The target is the transcriptional regulator MraZ.

Target sequence: MFLSTFEKQLDSKRRIVVPQEFRAAVSGPFDGIFCFPSIEADCLEAGGKALFDRYQAVIEEMPFGDPTRTALETSILGGMAKLTFDTAGRITLPDHLCDMFGLTDSVAVVGMGERFQIWSREAFQAHRAQQRDLAREGLAALRAQQRAAKFAGGAA

Starting binder sequence: SRLRRRFFERVLRLLERRGGGYEEQLRRARELEARPEITVLQAMIILHAALYNQGDKAMARAVLRAWKRYKREAAAAS

The two are predicted to dock like this:
Amino acid sequence: MFLSTFEKQLDSKRRIVVPQEFRAAVSGPFDGIFCFPSIEADCLEAGGKALFDRYQAVIEEMPFGDPTRTALETSILGGMAKLTFDTAGRITLPDHLCDMFGLTDSVAVVGMGERFQIWSREAFQAHRAQQRDLAREGLAALRAQQRAAKFAGGAA
Amino acid sequence: SRLRRRFFERVLRLLERRGGGYEEQLRRARELEARPEITVLQAMIILHAALYNQGDKAMARAVLRAWKRYKREAAAAS
Repeated sequence: MFLSTFEKQLDSKRRIVVPQEFRAAVSGPFDGIFCFPSIEADCLEAGGKALFDRYQAVIEEMPFGDPTRTALETSILGGMAKLTFDTAGRITLPDHLCDMFGLTDSVAVVGMGERFQIWSREAFQAHRAQQRDLAREGLAALRAQQRAAKFAGGAA
Repeated sequence: SRLRRRFFERVLRLLERRGGGYEEQLRRARELEARPEITVLQAMIILHAALYNQGDKAMARAVLRAWKRYKREAAAAS
């Protein structure tokens, strides 16, 4: 289980220390993580064997030759990296992924339950602000719906 | 969508401007454009990785800039 958000520094060799909690939660055939570009957000997706198995199973259920299958194979499996922890618990991020997502100095390492994400600090701050606004709007709508149901029940 | 079409037009113009050497990436970009299920983000990922890994960081970054422009245009339209 990957929980909480950590700010980590990306060093001059493109290495970050993966939080100990995340290293302890990773399970797989090697001492490291699977990592690939997100197809939904401006970040990297990361996790253990369970994450790899989930995406591979989804892809394998699609018919061979299906355009959607080919898109997922190319963008996810074709971009997937196996990143081994060094003795200090660091991973080295591939140069092209750092270029793609602007990973230079400070990164956010974000727990998502069964996976985690790696964001530039700037992209994550913008994303978090947007997510707080959406959550606030959703809660207000739910409260309004609950009040309307309460009045309708009372009028009966 | 209109904005999706603009992204691909920018990318195709970038790749065509060199006059040669980008025939494979041009074919790939046209193939991606023709598939409505492929998002602009997915197209950027595929094209950037191909160009970057071939050693053409400048063109890979040009594709990335087209993606960033698409995001700004999409945010302004919403």

All structures and outcomes here are computed, so each verdict reflects a prediction about the interface and not a measured affinity.

The first trial makes the substitution N53D in the binder's third helix, and it scores below the starting sequence. Asn53 only grazes target His96, and Asp53 keeps no steady contact at all. A negative charge may be poorly suited to this spot, since His96 shares a helix with the target's acidic Asp95 and Asp99.

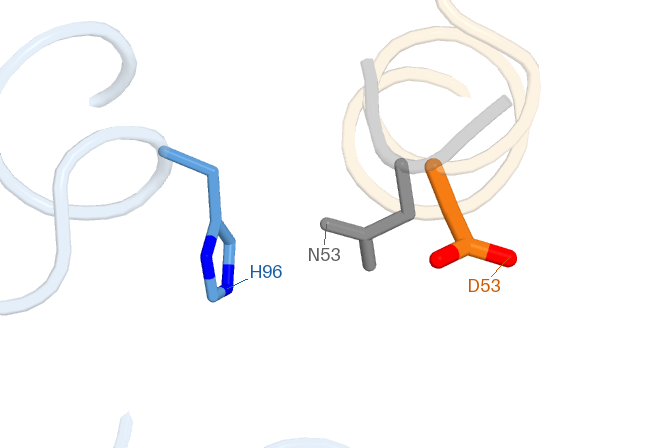
N53D near target His96, with the old side chain in gray, the new one in orange and the target in blue. Each close-up shows one of several predicted models, with close polar atoms joined by dashes; the text follows the consensus of the predictions, so the two can differ.

At the same position, N53Q is predicted to be beneficial. Glutamine keeps the neutral amide and extends it by one methylene group. It brushes target His96 as lightly as asparagine does, so the contacts do not explain the gain. This variant becomes the parent sequence, the best design so far and the basis for comparison.

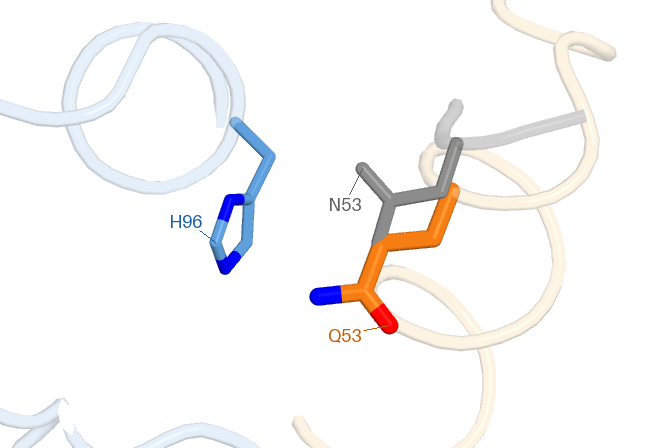
N53Q beside target His96.

The neighbouring substitution Y52W scores below the parent sequence. Binder Tyr52 lies against target Asp95, His96 and Asp99 and forms a hydrogen bond with Asp95. Tryptophan covers the same residues but lacks the hydroxyl group and makes no such bond, which probably accounts for the loss in this pose. Tyr52 is retained.

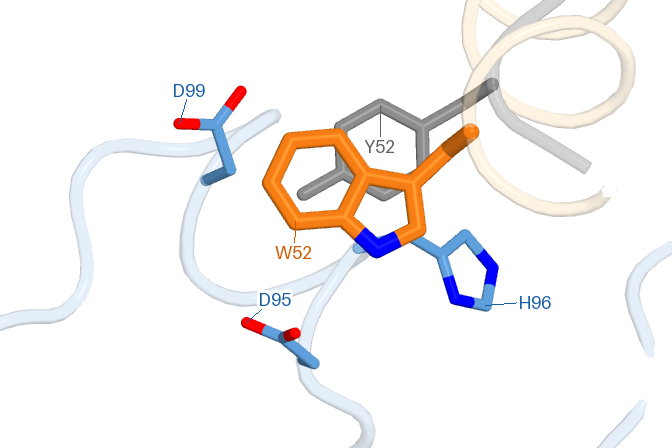
Y52W with target Asp95, His96 and Asp99.

Trial 4 combines E33M, H48Y and L64I, in the binder's second, third and fourth helices respectively, and is predicted to be strongly deleterious. Position 33 has no steady target contact before or after. Tyr48 rests on target His96 and Met100 but gives up the hydrogen bond from His48 to target Asp99, while Ile64 touches Asp99 as well as Met100. Binder Lys68 gains a salt bridge to Asp99, but binder Tyr52 loses its bond to Asp95, and Ile45 and Ile46 lose some packing. This trial cannot assign the decline to any one substitution, and the set is dropped.

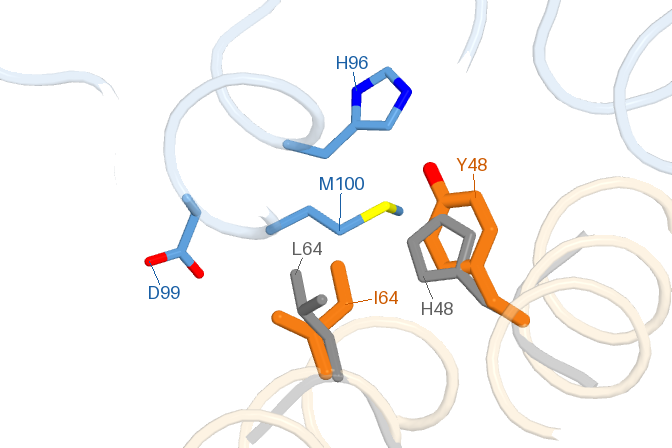
H48Y and L64I with target His96, Asp99 and Met100, the old binder laid onto the new pose.

With L41W, H48R and Y52H together in the third helix, the binder scores far below the parent sequence. The complex cannot be modelled with confidence, so no new contacts can be described. The substitutions alter both the binder leucine that sits on the target's Ile39–Ala41 loop and the residues that hydrogen-bond to target Asp99 and Asp95. Disturbing both regions at once may be more than the interface tolerates.

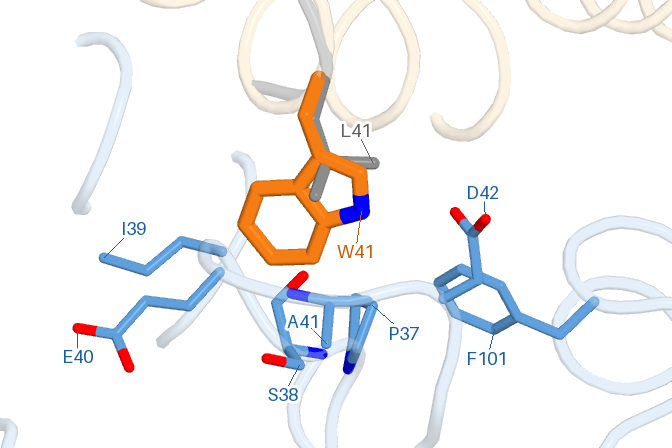
L41W laid onto the earlier design's pose, with target Pro37 through Asp42 and Phe101.

The combination of Y52H, R61Q and L64A is predicted to be deleterious. Binder His52 touches only target His96, without the tyrosine's bond to Asp95. In the fourth helix, Gln61 replaces a salt bridge to target Asp99 with a neutral hydrogen bond, and the small Ala64 scarcely reaches target Met100. Each change plausibly thins the contact with this target helix, though their shares are unknown. A new salt bridge from binder Lys68 to target Asp42 does not appear to compensate, and the parent sequence stands.

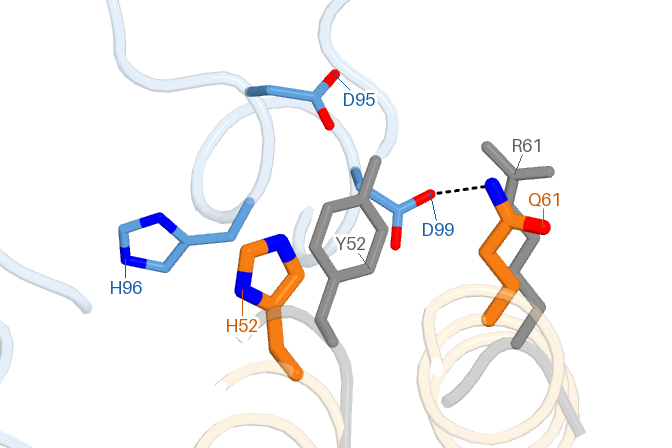
Y52H and R61Q with target Asp95, His96 and Asp99.

Tested alone, L64I scores above the parent sequence. Leu64 contacts target Met100, whereas the β-branched isoleucine contacts both Asp99 and Met100, and the pose shifts. Binder Leu41 now reaches target Phe101, binder Trp67 hydrogen-bonds to the backbone of Met100, and binder Lys68 forms a salt bridge with Asp99. These gains appear to outweigh the loss of the bond from His48 to Asp99 and of some packing by Ile45 and Ile46. Ile64 is carried forward, and the decline in trial 4 evidently involves that trial's other substitutions.

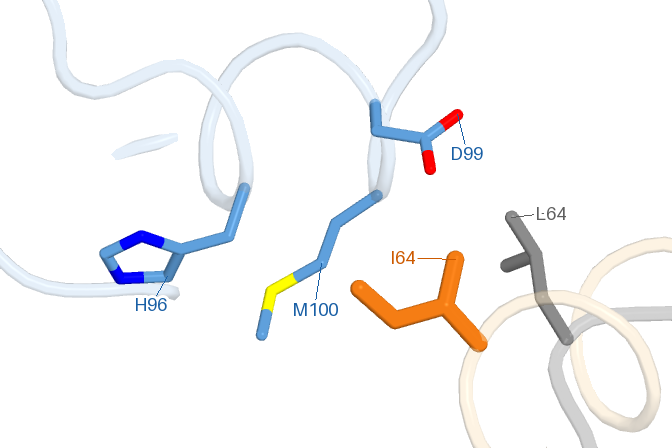
L64I with target His96, Asp99 and Met100.

Trial 8 introduces I45V, H48Y and Y52W along the third helix, and the set is predicted to be beneficial. Binder Val45 preserves the isoleucine's contacts with target Pro37 and Ile39. Tyr48 keeps the histidine's packing on target His96 and Met100, extends to Pro37 and adds a hydrogen bond to His96. Trp52, like the tyrosine in this pose, lies against His96 alone. Elsewhere, binder Arg61 gains a salt bridge to target Asp95 and binder Trp67 settles against Met100, while Ile64 leaves Asp99.

No substitution can be credited individually, but context seems to matter, because H48Y and Y52W both appeared earlier in variants that scored below their parent sequence. By this stage Tyr52 has already lost its bond to Asp95 and His48 its bond to Asp99, so replacing them may cost less. All three substitutions enter the parent sequence.

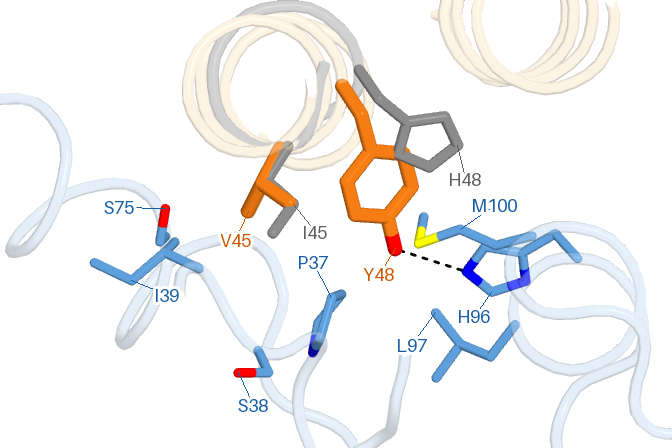
I45V and H48Y among target residues including Pro37, Ile39, His96 and Met100.

Shortening binder position 41 with L41V gives a variant that scores far below the parent sequence. Leu41, in the third helix, fits against target Ile39, Glu40, Ala41 and Phe101. Valine makes only glancing contact with Ser38, Ile39, Asp42 and Phe101. It is likely too short to fill the space between the target loop and the phenylalanine ring.

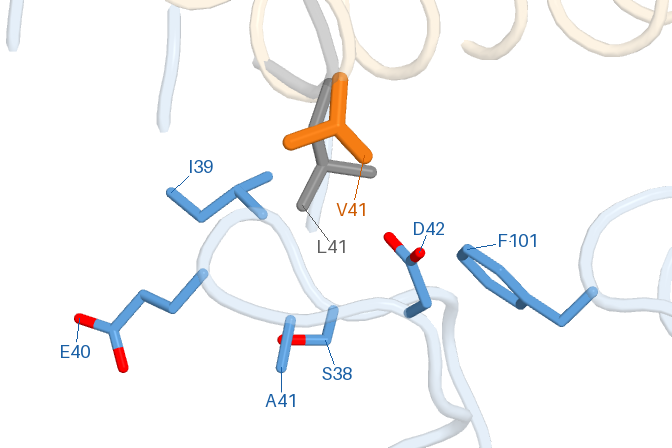
L41V with target Ser38 through Asp42 and Phe101.

Q53E is predicted to be strongly deleterious. In the current pose, binder Gln53 rests on target Gly78, while the similarly sized glutamate only skims target Thr74. Binder Tyr48 also loses its hydrogen bond to target His96, and Leu41 and Val45 lose contact with target Phe101 and Ile39 respectively. Together with N53D, this suggests that position 53 accommodates a neutral amide better than a carboxylate.

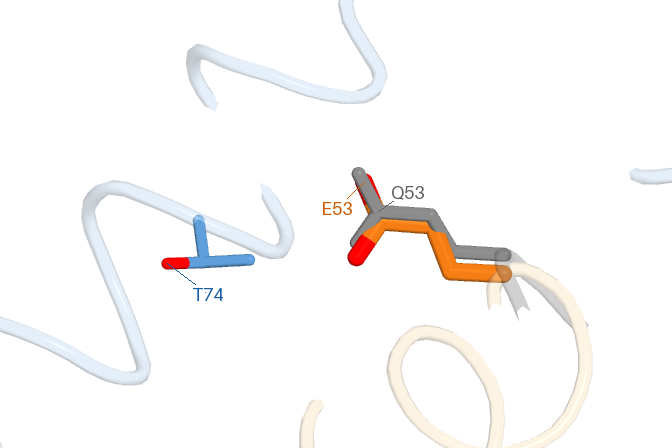
Q53E near target Thr74, the old binder laid onto the new pose.

The next trial groups I38M, L41M and Q42F, and scores far below the parent sequence. Binder Ile38, in the loop before the third helix, has no steady contact in the parent sequence, whereas Leu41 and Gln42 both lie against target Ile39. The variant yields no reliable model of the complex. A poorer fit against this target loop is possible, but the responsible substitution cannot be identified.

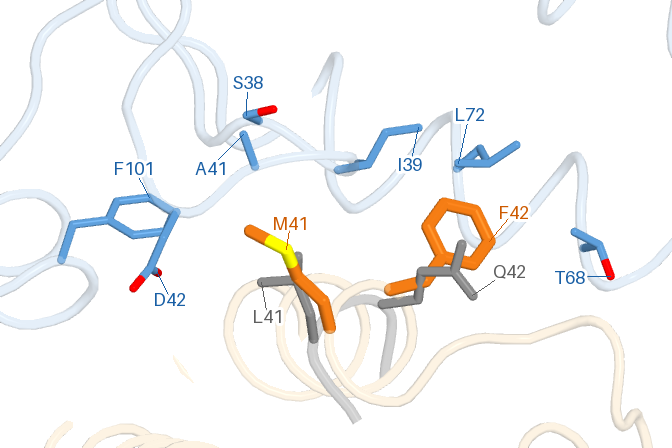
L41M and Q42F among target residues including Ile39, Ala41, Leu72 and Phe101.

For A49S, in the middle of the third helix, the prediction is strongly deleterious. The methyl group of binder Ala49 sits against target Thr74 and Ser75, and serine retains only the Ser75 contact. Its hydroxyl gains no hydrogen bond to the target, so the penalty may come from placing an unpaired polar group where the helices meet. Serine also favors helical structure less than alanine does.

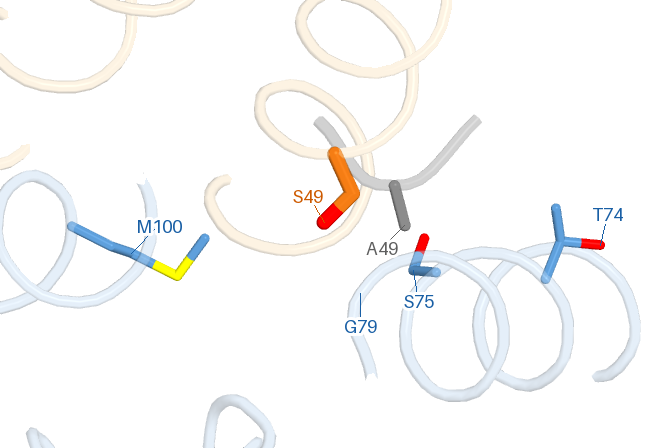
A49S with target Thr74, Ser75, Gly79 and Met100.

Returning to position 41, L41Y scores far below the parent sequence. The tyrosine keeps the leucine's contacts with target Ile39, Ala41 and Phe101, trades Glu40 for Ser38 and Asp42, and hydrogen-bonds to the backbone of Ser38 and Ala41. However, binder Trp67 loses both its packing on target Asp42 and its bond to the Met100 backbone. The larger ring may make its new contacts at the expense of that nearby tryptophan.

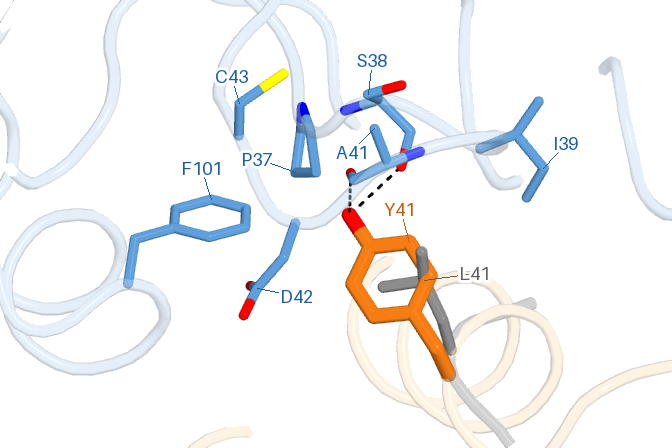
L41Y among target residues including Ser38, Ile39, Ala41, Asp42 and Phe101.

Q42H, one residue further along the binder, is predicted to be strongly deleterious. Gln42 touches only target Ile39. Histidine additionally reaches target Ala71 and Leu72, with hydrogen bonds to the Ala71 backbone and to Ser75. The pose shifts, however, and binder Val45 leaves target Ile39, while binder Tyr48 loses its bond to target His96 and Ile64 no longer touches that residue. The local gains seem to draw the binder away from a more favorable overall fit.

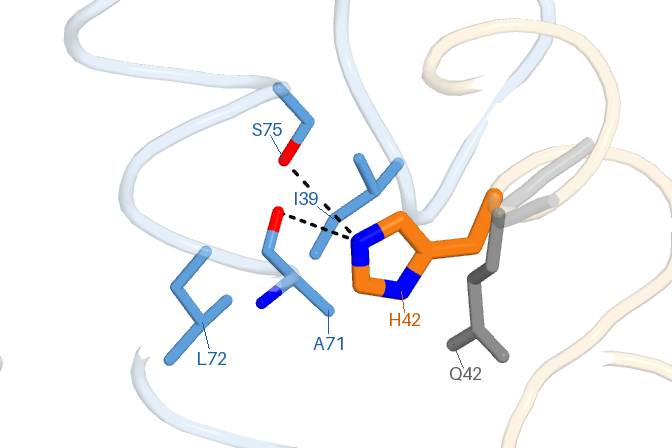
Q42H with target Ile39, Ala71, Leu72 and Ser75.

With L41F, the binder scores far below the parent sequence. No dependable pose emerges to compare with the leucine's packing on the target loop and Phe101. Phenylalanine is hydrophobic like leucine, so the result, alongside those for valine and tyrosine, suggests that size and shape matter here as well as hydrophobicity.

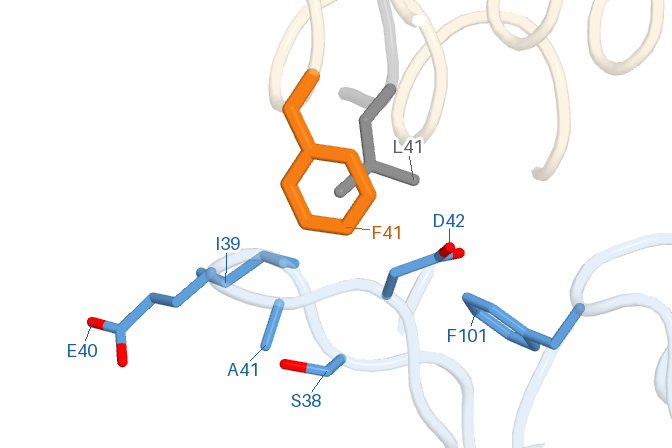
L41F with target Ser38 through Asp42 and Phe101.

Q42K is predicted to be neutral. Binder Lys42 lies against target Ile39 just as glutamine does, and its charge finds no partner on the target. A flexible, unbranched side chain may preserve this contact without the shift seen with histidine. Gln42 is retained.

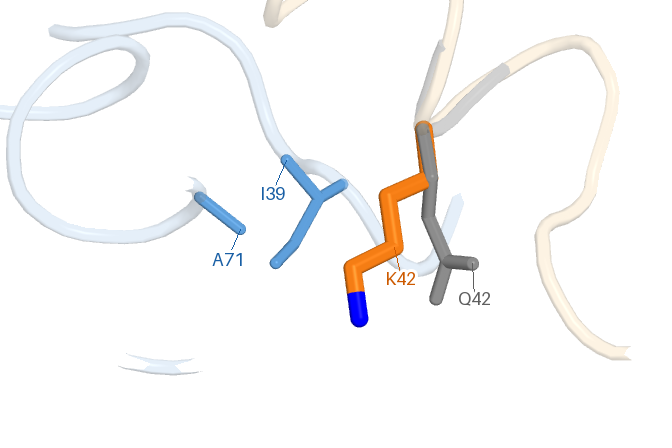
Q42K with target Ile39 and Ala71.

The best design overall is the parent sequence established in trial 8. It carries I45V, H48Y, Y52W, N53Q and L64I, scores far above the starting sequence, and has a confidently predicted interface.

Final binder sequence: SRLRRRFFERVLRLLERRGGGYEEQLRRARELEARPEITVLQAMVILYAALWQQGDKAMARAVIRAWKRYKREAAAAS

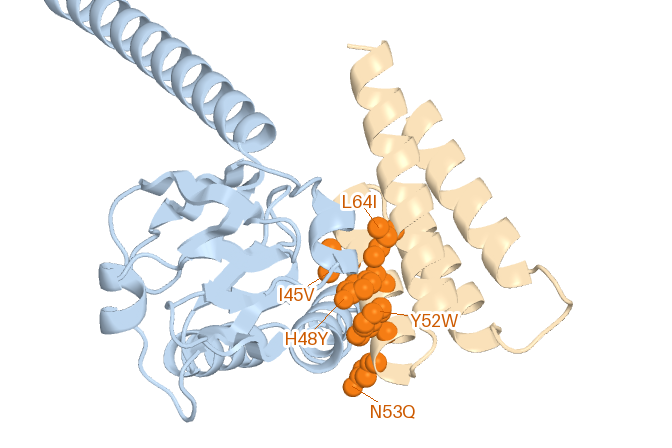
The final complex, with the target in pale blue, the binder in pale orange and side chains that differ from the start as orange spheres.

Against MraZ, the predictions favor a binder whose third and fourth helices fit both the target's Pro37–Asp42 segment and its Asp95–Phe101 helix. Binder position 41 needs a medium-sized aliphatic side chain, with leucine the best of those tried, between the target loop and Phe101. Binder Val45 covers target Pro37 and Ile39, while binder Met44, Tyr48, Ile64 and Trp67 surround target Met100. Aromatic Tyr48 and Trp52 suit target His96, although they are supported only together with Val45 and in the Ile64 background.

The predictions also favor small, nonpolar Ala49 against target Thr74 and Ser75, neutral Gln53 against target Gly78, and flexible glutamine or lysine at binder position 42. In the final model, binder Arg35, Arg61, Lys68 and Lys71 pair with target Asp66, Asp95, Asp99 and Asp42 respectively, though none of these salt bridges is tested in isolation. The changes to avoid are valine or an aromatic ring at binder position 41, histidine at 42, serine at 49 and an acidic residue at 53. Added hydrogen bonds are not predicted to help when they come at the cost of established contacts around target His96 and Met100.